How does a small protein hold on to a surface where oily side chains lie beside charged ones? Burying hydrocarbon pays, but stripping water from a charge costs, and a binder has to manage both within a few turns of helix. Our surface belongs to a VapC family toxin from a type II toxin-antitoxin system of Imperialibacter.

Here is the target: MNGNDLFVDTNIVLYFLKGDPEVVEMIADKNLTISFVTELELLSFPGIDNESETAIRTLLENCRITSINKEIKDVTIAFRKNSRQKLPDSIIAASAFCHKLPLVTADRQFLAVDEVEVIFYEL

And here is the starting minibinder, 69 residues long: MKLSDSDIKLIKIIAKNGLEGIDDEEIYKEVMAEVEEVIDEEFEKAGGKGKFNFKLAKKVLKVVAKYRQ

Computed backbone of the complex, before any changes:
């Protein structure tokens, strides 16, 4: 396991932007990886203002952003067959799995994905 | 070779969001002045080559936390 690298989901990025001190403490000395799905969700939020978009783009420059590939597609398909996850969440879980990174999340659905090491953030 | 305007803006947005619910203008001013000092200190430590990183965000939010207790 790479102790300096974390995969984070969309909500963790949002909690960071809100200044959540526990989230900031968790990720402060880490290299963050996210899915392109998270990039899309953050930048396509309805009613996003210019200040928020600038902050998001600056933060994204400090993250590794994973793209889709054959391995991630195959794992996404397998994860969806075994659960009721929505497609974006399955891509996130599959990407964390394929990159061998722990996934930080506040969403309990990911605790059911045994293949992924989940670092659960309690709200 | 200082933090970019967008880096400073992100840090200030995070600090401002961390102060949500505090209506005292003098507290806000004190916090933001201390945040500016932290930014300046980290830039000097980096030899004028500073860029945003999550460790800097943590230091900024430690300043904010002092005022939320």
């Amino acid at each position: 396991m790479n102790g300096n690298d974390l995969f984070v989901d969309t909500n963790i990025v949002l909690y960071f932007l809100k200044g959540d001190p526990e989230v900031v403490e968790m990720i402060a000395d880490k290299n963050l990886t996210i899915s392109f799905v998270t990039e899309l969700e953050l930048l396509s939020f309805p009613g996003i203002d210019n200040e928020s978009e600038t902050a998001i783009r600056t933060l994204l420059e400090n993250c590794r952003i994973t793209s889709i590939n054959k391995e991630i597609k195959d794992v996404t398909i397998a994860f969806r067959k075994n659960s009721r996850q929505k497609l974006p969440d399955s891509i996130i879980a599959a990407s964390a799995f394929c990159h061998k990174l722990p996934l930080v999340t506040a969403d309990r659905q990911f605790l059911a994905v045994d293949e992924v090491e989940v670092i659960f953030y309690e709200l | 070779m200082k933090l970019s305007d967008s880096d400073i803006k992100l840090i200030k947005i995070i600090a401002k969001n961390g102060l949500e619910g505090i209506d005292d203008e003098e507290i806000y001013k004190e916090v933001m002045a201390e945040v500016e000092e932290v930014i300046d200190e980290e830039f000097e430590k980096a030899g004028g080559k500073g860029k945003f990183n999550f460790k800097l965000a943590k230091k900024v939010l430690k300043v904010v936390a002092k005022y939320r207790q």

Every structure here is a model, and every verdict on binding is a prediction from the computed interface, not a measurement.

The binder presents its first and third helices and a loop. Its Leu10 lies against the target's Ala55, Thr58 and Leu59, while its Ile14, Phe52, Phe54 and Ala57 gather around the target's Phe16. A script picks the mutations, always in the binder, and each candidate is compared with the best design so far, which we call the baseline.

We begin with p.Phe54Leu, which ranks worse. In the third helix, the binder's Phe54 lies among the target's Phe16, Ile27, Ala28, Leu32 and Asn62. With leucine, the model cannot place the binder reliably. Perhaps the smaller side chain underfills this largely hydrophobic pocket.

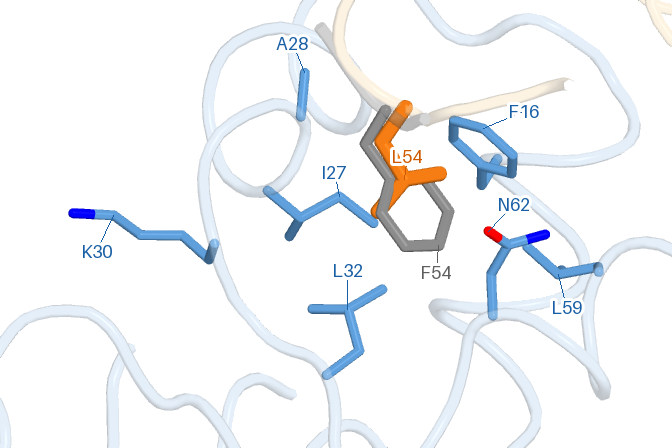
The mutation p.Phe54Leu near the target's Phe16, Ile27, Ala28 and Leu32, with the old side chain gray, the new one orange and target residues blue. These views use one predicted model apiece and draw its polar contacts as dashes; the text goes by what most predictions agree on, which may be fewer bonds.

Next comes p.Lys51Leu, and the modelled interaction gets weaker. This loop lysine only grazes the target's Glu61, yet replacing it leaves the binding position uncertain. So faint a contact does not explain the result.

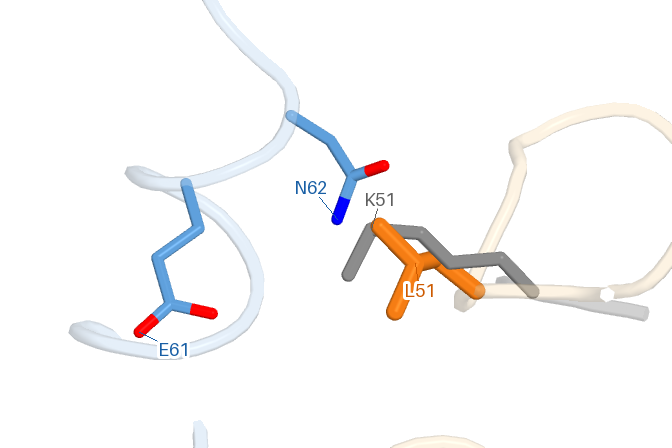
The mutation p.Lys51Leu with the target's Glu61 and Asn62.

Together, p.Ser6Val, p.Ile13Tyr and p.Phe54His are expected to hurt. In the baseline's first helix, Ser6 brushes the target's Thr58 and Ile13 rests on its Glu51. No dependable arrangement emerges for the candidate. Histidine may be too polar for the pocket, but we cannot separate the mutations.

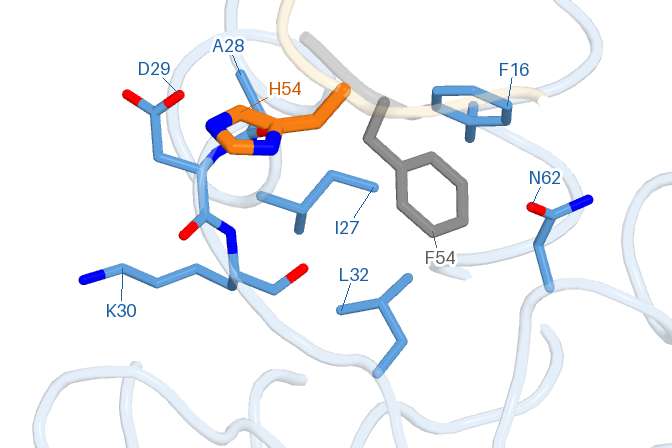
The mutation p.Phe54His, laid onto the baseline pose, near the target's Phe16, Ile27 and Leu32.

With p.Leu61Val, the modelled interaction gets much stronger. The third-helix leucine touches the target's Gly19 and Val24; valine keeps both and adds Pro21. Elsewhere, the binder's Phe54 now reaches the target's Leu59. A shorter, branched side chain plausibly lets the helix settle more snugly. This candidate becomes the baseline.

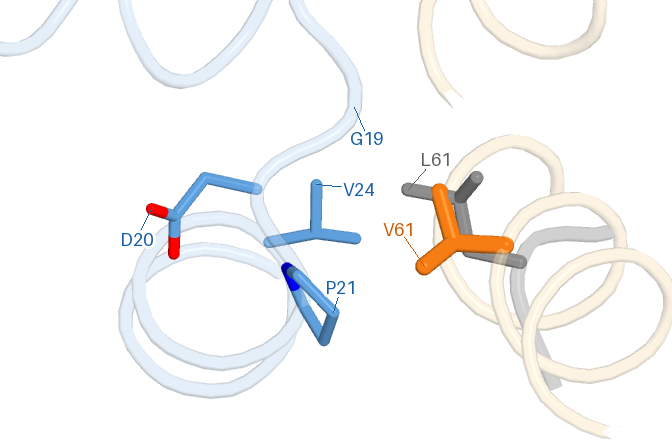
The mutation p.Leu61Val beside the target's Gly19, Pro21 and Val24.

The combination of p.Phe52Tyr, p.Ala57Leu and p.Val61Ser ranks far worse. The binder's loop residue 52 loses its hold on the target's Phe16 and Asn62. Its Leu57 adds the target's Val24 to the existing Phe16 contact, but its Ser61 gives up Gly19 and Pro21. The binder's Lys55 also loses a salt bridge that it makes in the baseline to the target's Asp29, which pairs with the binder's Lys58 instead. The blame could lie with any of these mutations.

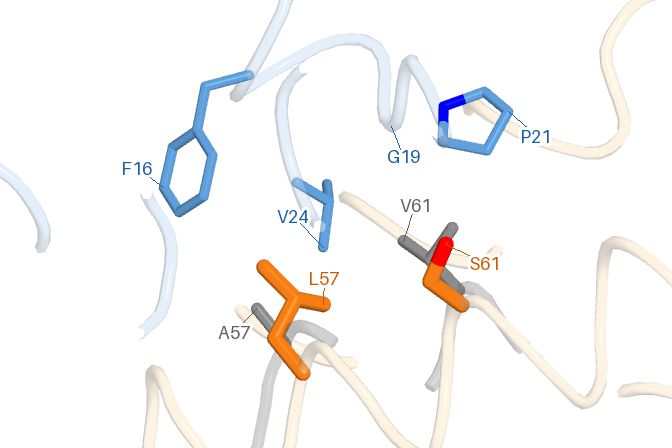
The mutations p.Val61Ser and p.Ala57Leu with the target's Phe16, Gly19, Pro21 and Val24.

A conservative swap, p.Lys62Arg, is predicted to diminish binding. The third-helix lysine hardly reaches the target's Glu25, whereas arginine forms a salt bridge with it. Meanwhile, the binder's Lys58 loses its own bridge to that glutamate. The new pair seems merely to displace an existing one.

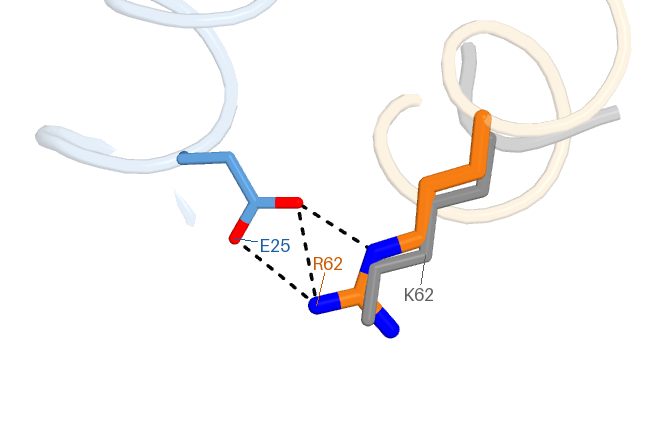
The mutation p.Lys62Arg with the target's Glu25.

A candidate carrying p.Leu10Glu, p.Phe52Leu and p.Phe54Arg is far inferior by the score. The model finds no convincing way to seat it. Charges replace side chains that faced the target's Leu59 and Phe16, and the loop loses its ring, so several causes are plausible.

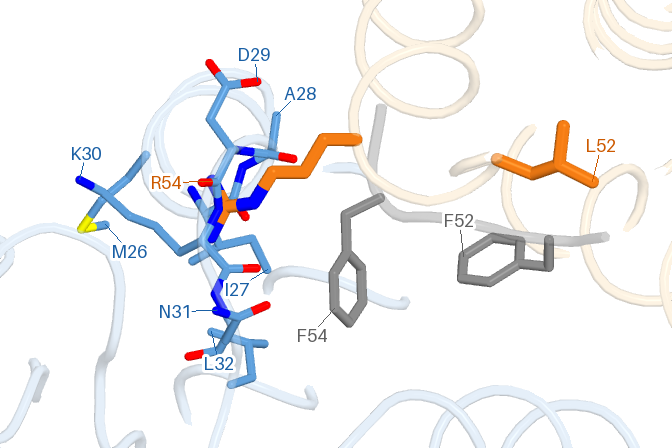
The mutations p.Phe54Arg and p.Phe52Leu, laid onto the baseline pose, near the target's Ile27, Ala28, Asp29 and Leu32.

On its own, p.Phe52Asn ranks worse. Where phenylalanine lies against the target's Phe16 and Asn62, asparagine finds no lasting partner, and the bridge from the binder's Lys55 to the target's Asp29 disappears. Some new packing elsewhere does not compensate. A small amide probably cannot replace the ring's nonpolar face.

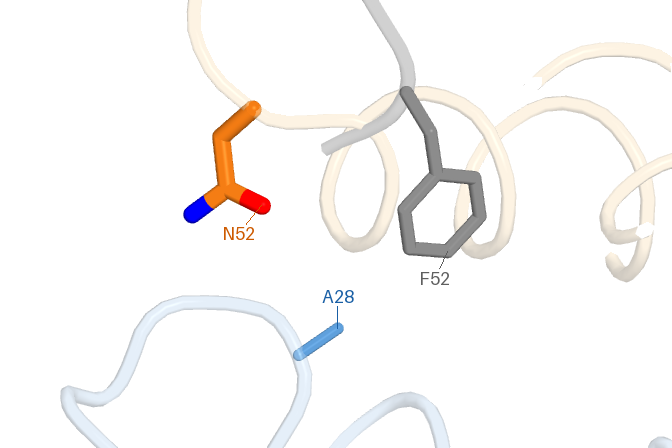
The mutation p.Phe52Asn, with the old binder laid onto the new pose and the target's Ala28 drawn.

Now take p.Ser6Gln, p.Asp7Gln and p.Asn17Trp, all in the first helix: the modelled interaction gets much weaker. Both glutamines only skim the target, as their predecessors do. The binder's Asn17 hydrogen-bonds to the backbone of the target's Leu17 and touches Lys18; tryptophan trades this for packing against the target's Leu17 and Ser52. The binder's Phe52 also leaves the target's Phe16. The lost hydrogen bond may matter, though it is not tested alone.

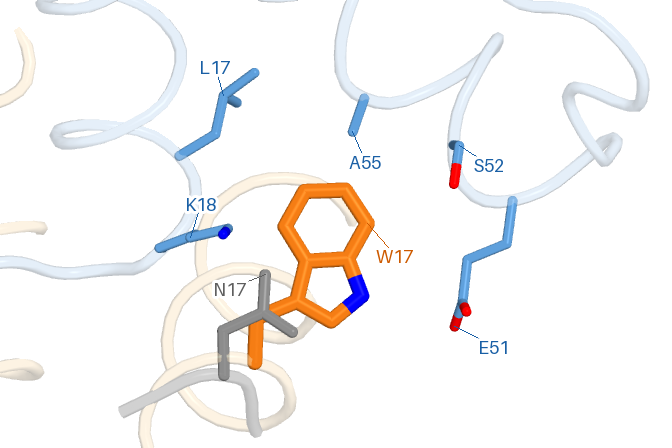
The mutation p.Asn17Trp among the target's Leu17, Lys18, Glu51, Ser52 and Ala55.

The set p.Leu10Asn, p.Gly18Met and p.Phe52Gln is expected to hurt badly. The binder's Gly18, in the first helix, scarcely meets the target's Lys18, but its Leu10 and Phe52 are established hydrophobic contacts. With both turned into amides, lost nonpolar packing is a reasonable suspect, although the predicted complex is too uncertain to inspect.

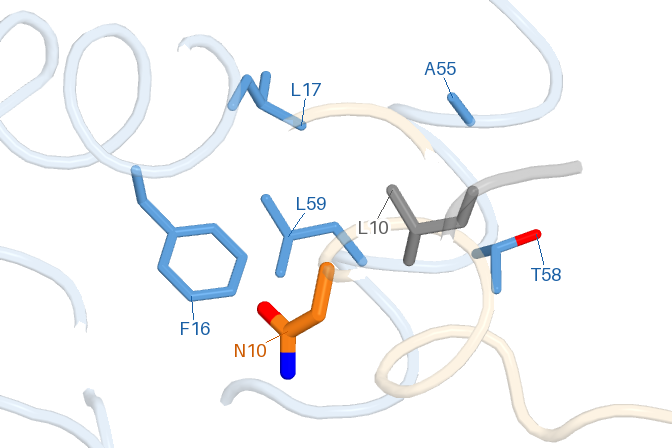
The mutation p.Leu10Asn, laid onto the baseline pose, near the target's Ala55, Thr58 and Leu59.

In the loop, p.Asn53Ile is inferior by the score. Isoleucine rests against the target's Asn62, which asparagine only brushes. But the neighbouring binder residue, Phe52, lets go of both that Asn62 and the target's Phe16. The local gain apparently costs a more valuable contact next door.

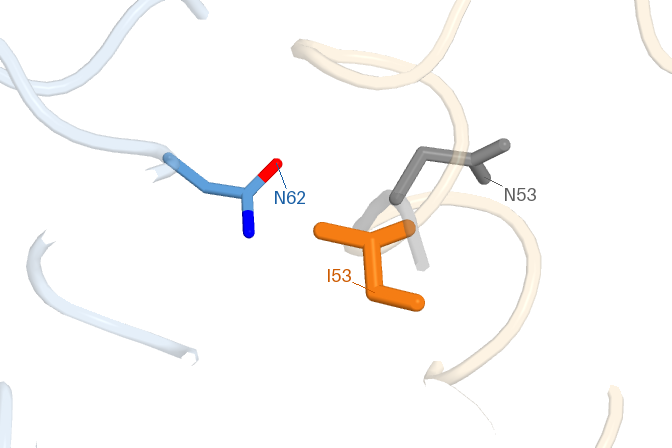
The mutation p.Asn53Ile beside the target's Asn62.

Then p.Phe52Tyr returns alone, and it is predicted to diminish binding sharply. The tyrosine keeps no stable contact with the target's Phe16 or Asn62, and the target's Asp29 again switches from the binder's Lys55 to its Lys58. One added hydroxyl could therefore account for the earlier combination's result. Taken with asparagine, this suggests that the position prefers a wholly nonpolar side chain.

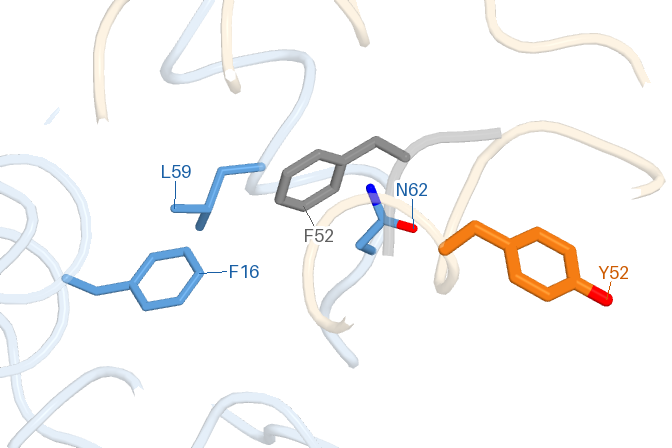
The mutation p.Phe52Tyr with the target's Phe16, Leu59 and Asn62.

We revisit p.Phe54Leu, now with Val61 in the binder, and it again ranks worse. This time we can see the contacts: leucine retains the target's Phe16, Ala28, Leu59 and Asn62 but misses Ile27 and Leu32. The binder's Phe52 also slips off the target's Phe16. That supports the idea of an underfilled pocket.

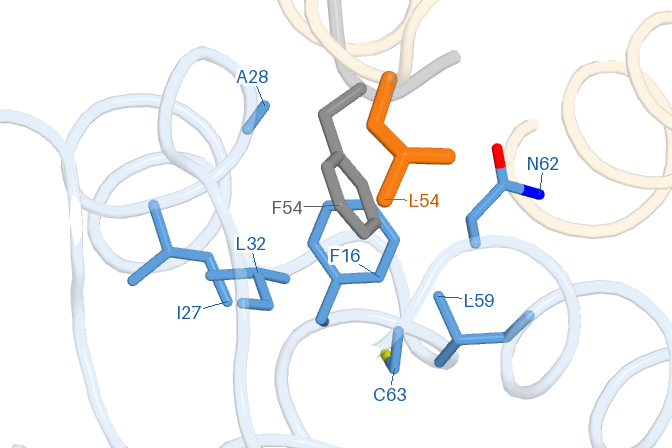
The mutation p.Phe54Leu among the target's Phe16, Ile27, Ala28, Leu32 and Leu59.

For p.Ala57Tyr, the modelled interaction is far weaker. The third-helix alanine sits directly against the target's Phe16, and with tyrosine the binder has no well-defined placement. There is probably too little room for a ring here.

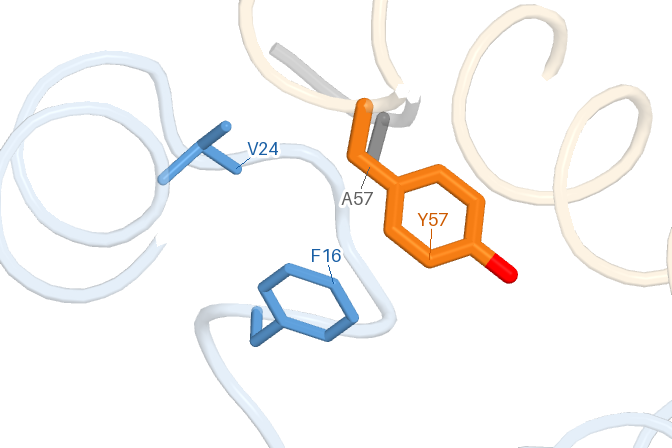
The mutation p.Ala57Tyr near the target's Phe16 and Val24.

Combining p.Ser6Lys, p.Ile13Phe and p.Ala65Arg is predicted to boost binding. The binder's Lys6 forms a salt bridge with the target's Glu61, where serine offers only glancing contact nearby. Its Phe13 extends isoleucine's contact with the target's Glu51 to include Leu17, Ser52 and Ala55. Its Arg65 reaches the target's Pro21, where alanine has no regular partner. Each may contribute, and all three enter the baseline together.

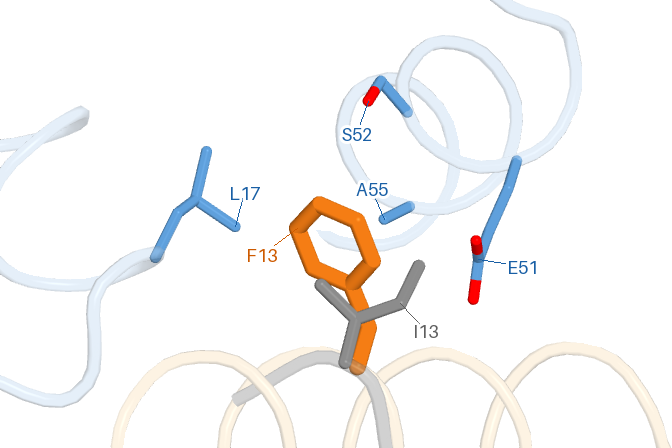
The mutation p.Ile13Phe among the target's Leu17, Glu51, Ser52 and Ala55.

Against this baseline, p.Lys55Ile ranks far worse. The third-helix lysine lies along the target's Asp29 and pairs with its charge; isoleucine, being neutral, just grazes it. The binder's Phe52 and Phe54 also lose the target's Phe16 and Ile27, respectively. The salt bridge may help position the aromatic side chains.

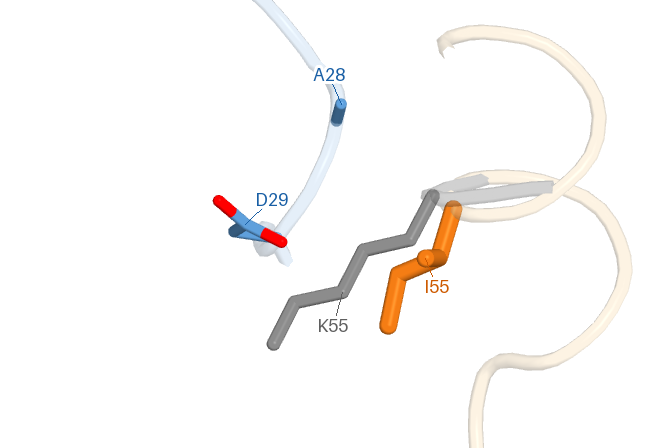
The mutation p.Lys55Ile with the target's Ala28 and Asp29.

With p.Asp23Lys, p.Phe54Leu and p.Arg65Gln, predicted binding is essentially unchanged. The binder's loop position 23 stays clear of the target, and its Gln65 still touches the target's Pro21. Leucine again misses the target's Ile27 and Leu32, while the binder's Lys58 takes over the target's Asp29 and hydrogen-bonds to the backbone of Glu25. Those gains might offset the lost packing, but the cause is not isolated. We keep the baseline.

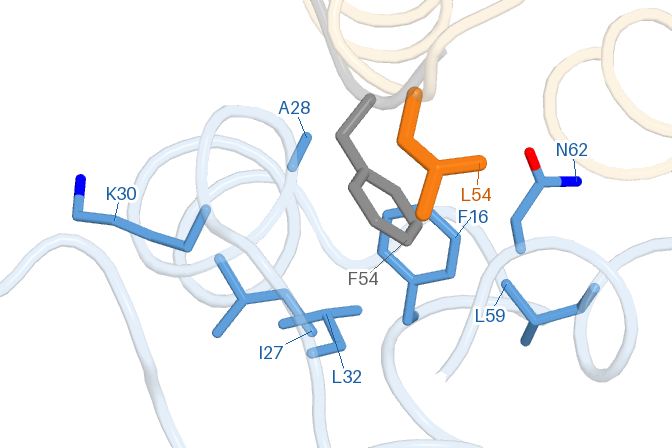
The mutation p.Phe54Leu near the target's Phe16, Ile27, Leu32 and Leu59.

By itself, p.Phe54Arg is expected to hurt. Arginine keeps much of the ring's packing and hydrogen-bonds to the backbone of the target's Lys30 and Asn62. However, it loses the target's Ile27, and the binder's Phe52 comes away from the target's Phe16 and Asn62. The new polar contacts apparently do not repay the lost packing and the charge in an oily pocket.

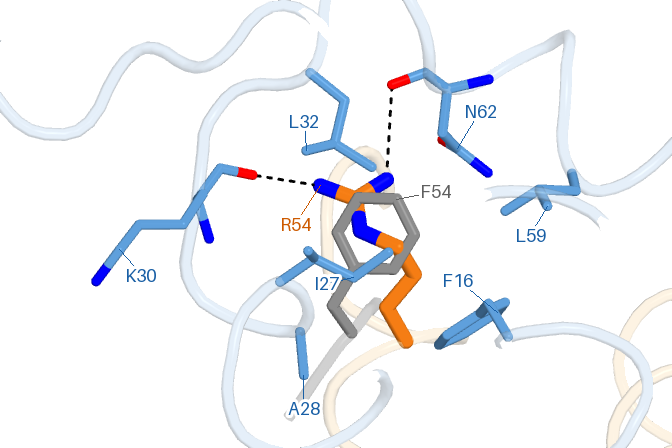
The mutation p.Phe54Arg with the target's Phe16, Ile27, Lys30, Leu32 and Asn62.

The candidate with p.Lys58Arg is superior by the score. Like lysine, this third-helix arginine lies against the target's Val24, Glu25 and Ala28 and forms a salt bridge with Glu25. It also bridges to the target's Asp29, without displacing the binder's Lys55. Its longer reach and broad guanidinium group probably let it serve both acids. This mutation joins the baseline.

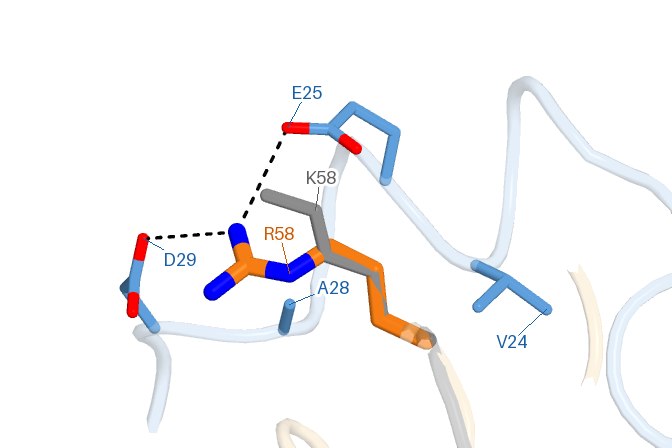
The mutation p.Lys58Arg with the target's Val24, Glu25, Ala28 and Asp29.

That leaves our best design, carrying p.Ser6Lys, p.Ile13Phe, p.Lys58Arg, p.Leu61Val and p.Ala65Arg. It ranks far better than the start, and its interface is predicted with confidence.

Here is its sequence: MKLSDKDIKLIKFIAKNGLEGIDDEEIYKEVMAEVEEVIDEEFEKAGGKGKFNFKLARKVVKVVRKYRQ

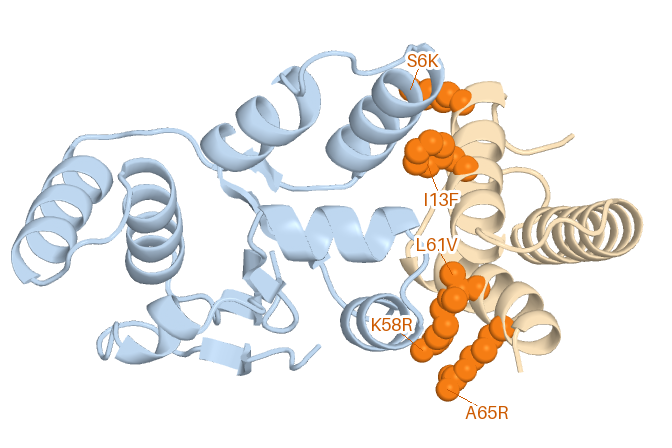
The whole final complex, with the target pale blue, the binder pale orange and side chains that differ from the start as orange spheres.

So what does this target want? The predictions favor a close hydrophobic fit around its Phe16: phenylalanine at binder positions 52 and 54, with a small alanine at 57. They favor valine over leucine at binder position 61, against the target's Gly19, Pro21 and Val24. Beside this core, they favor positive charge, with the binder's Lys55 and Arg58 meeting the target's Asp29 and Glu25.

Evidence from combined mutations is less direct, but it supports keeping the binder's hydrophobic Leu10 and hydrogen-bonding Asn17, and adding Lys6, Phe13 and Arg65 as a group. The predictions discourage polar groups at binder position 52, a smaller or charged side chain at 54, a bulky ring at 57 and loss of the charge at 55. They also warn against buying a new contact at the expense of an existing one, especially that between the binder's Phe52 and the target's Phe16.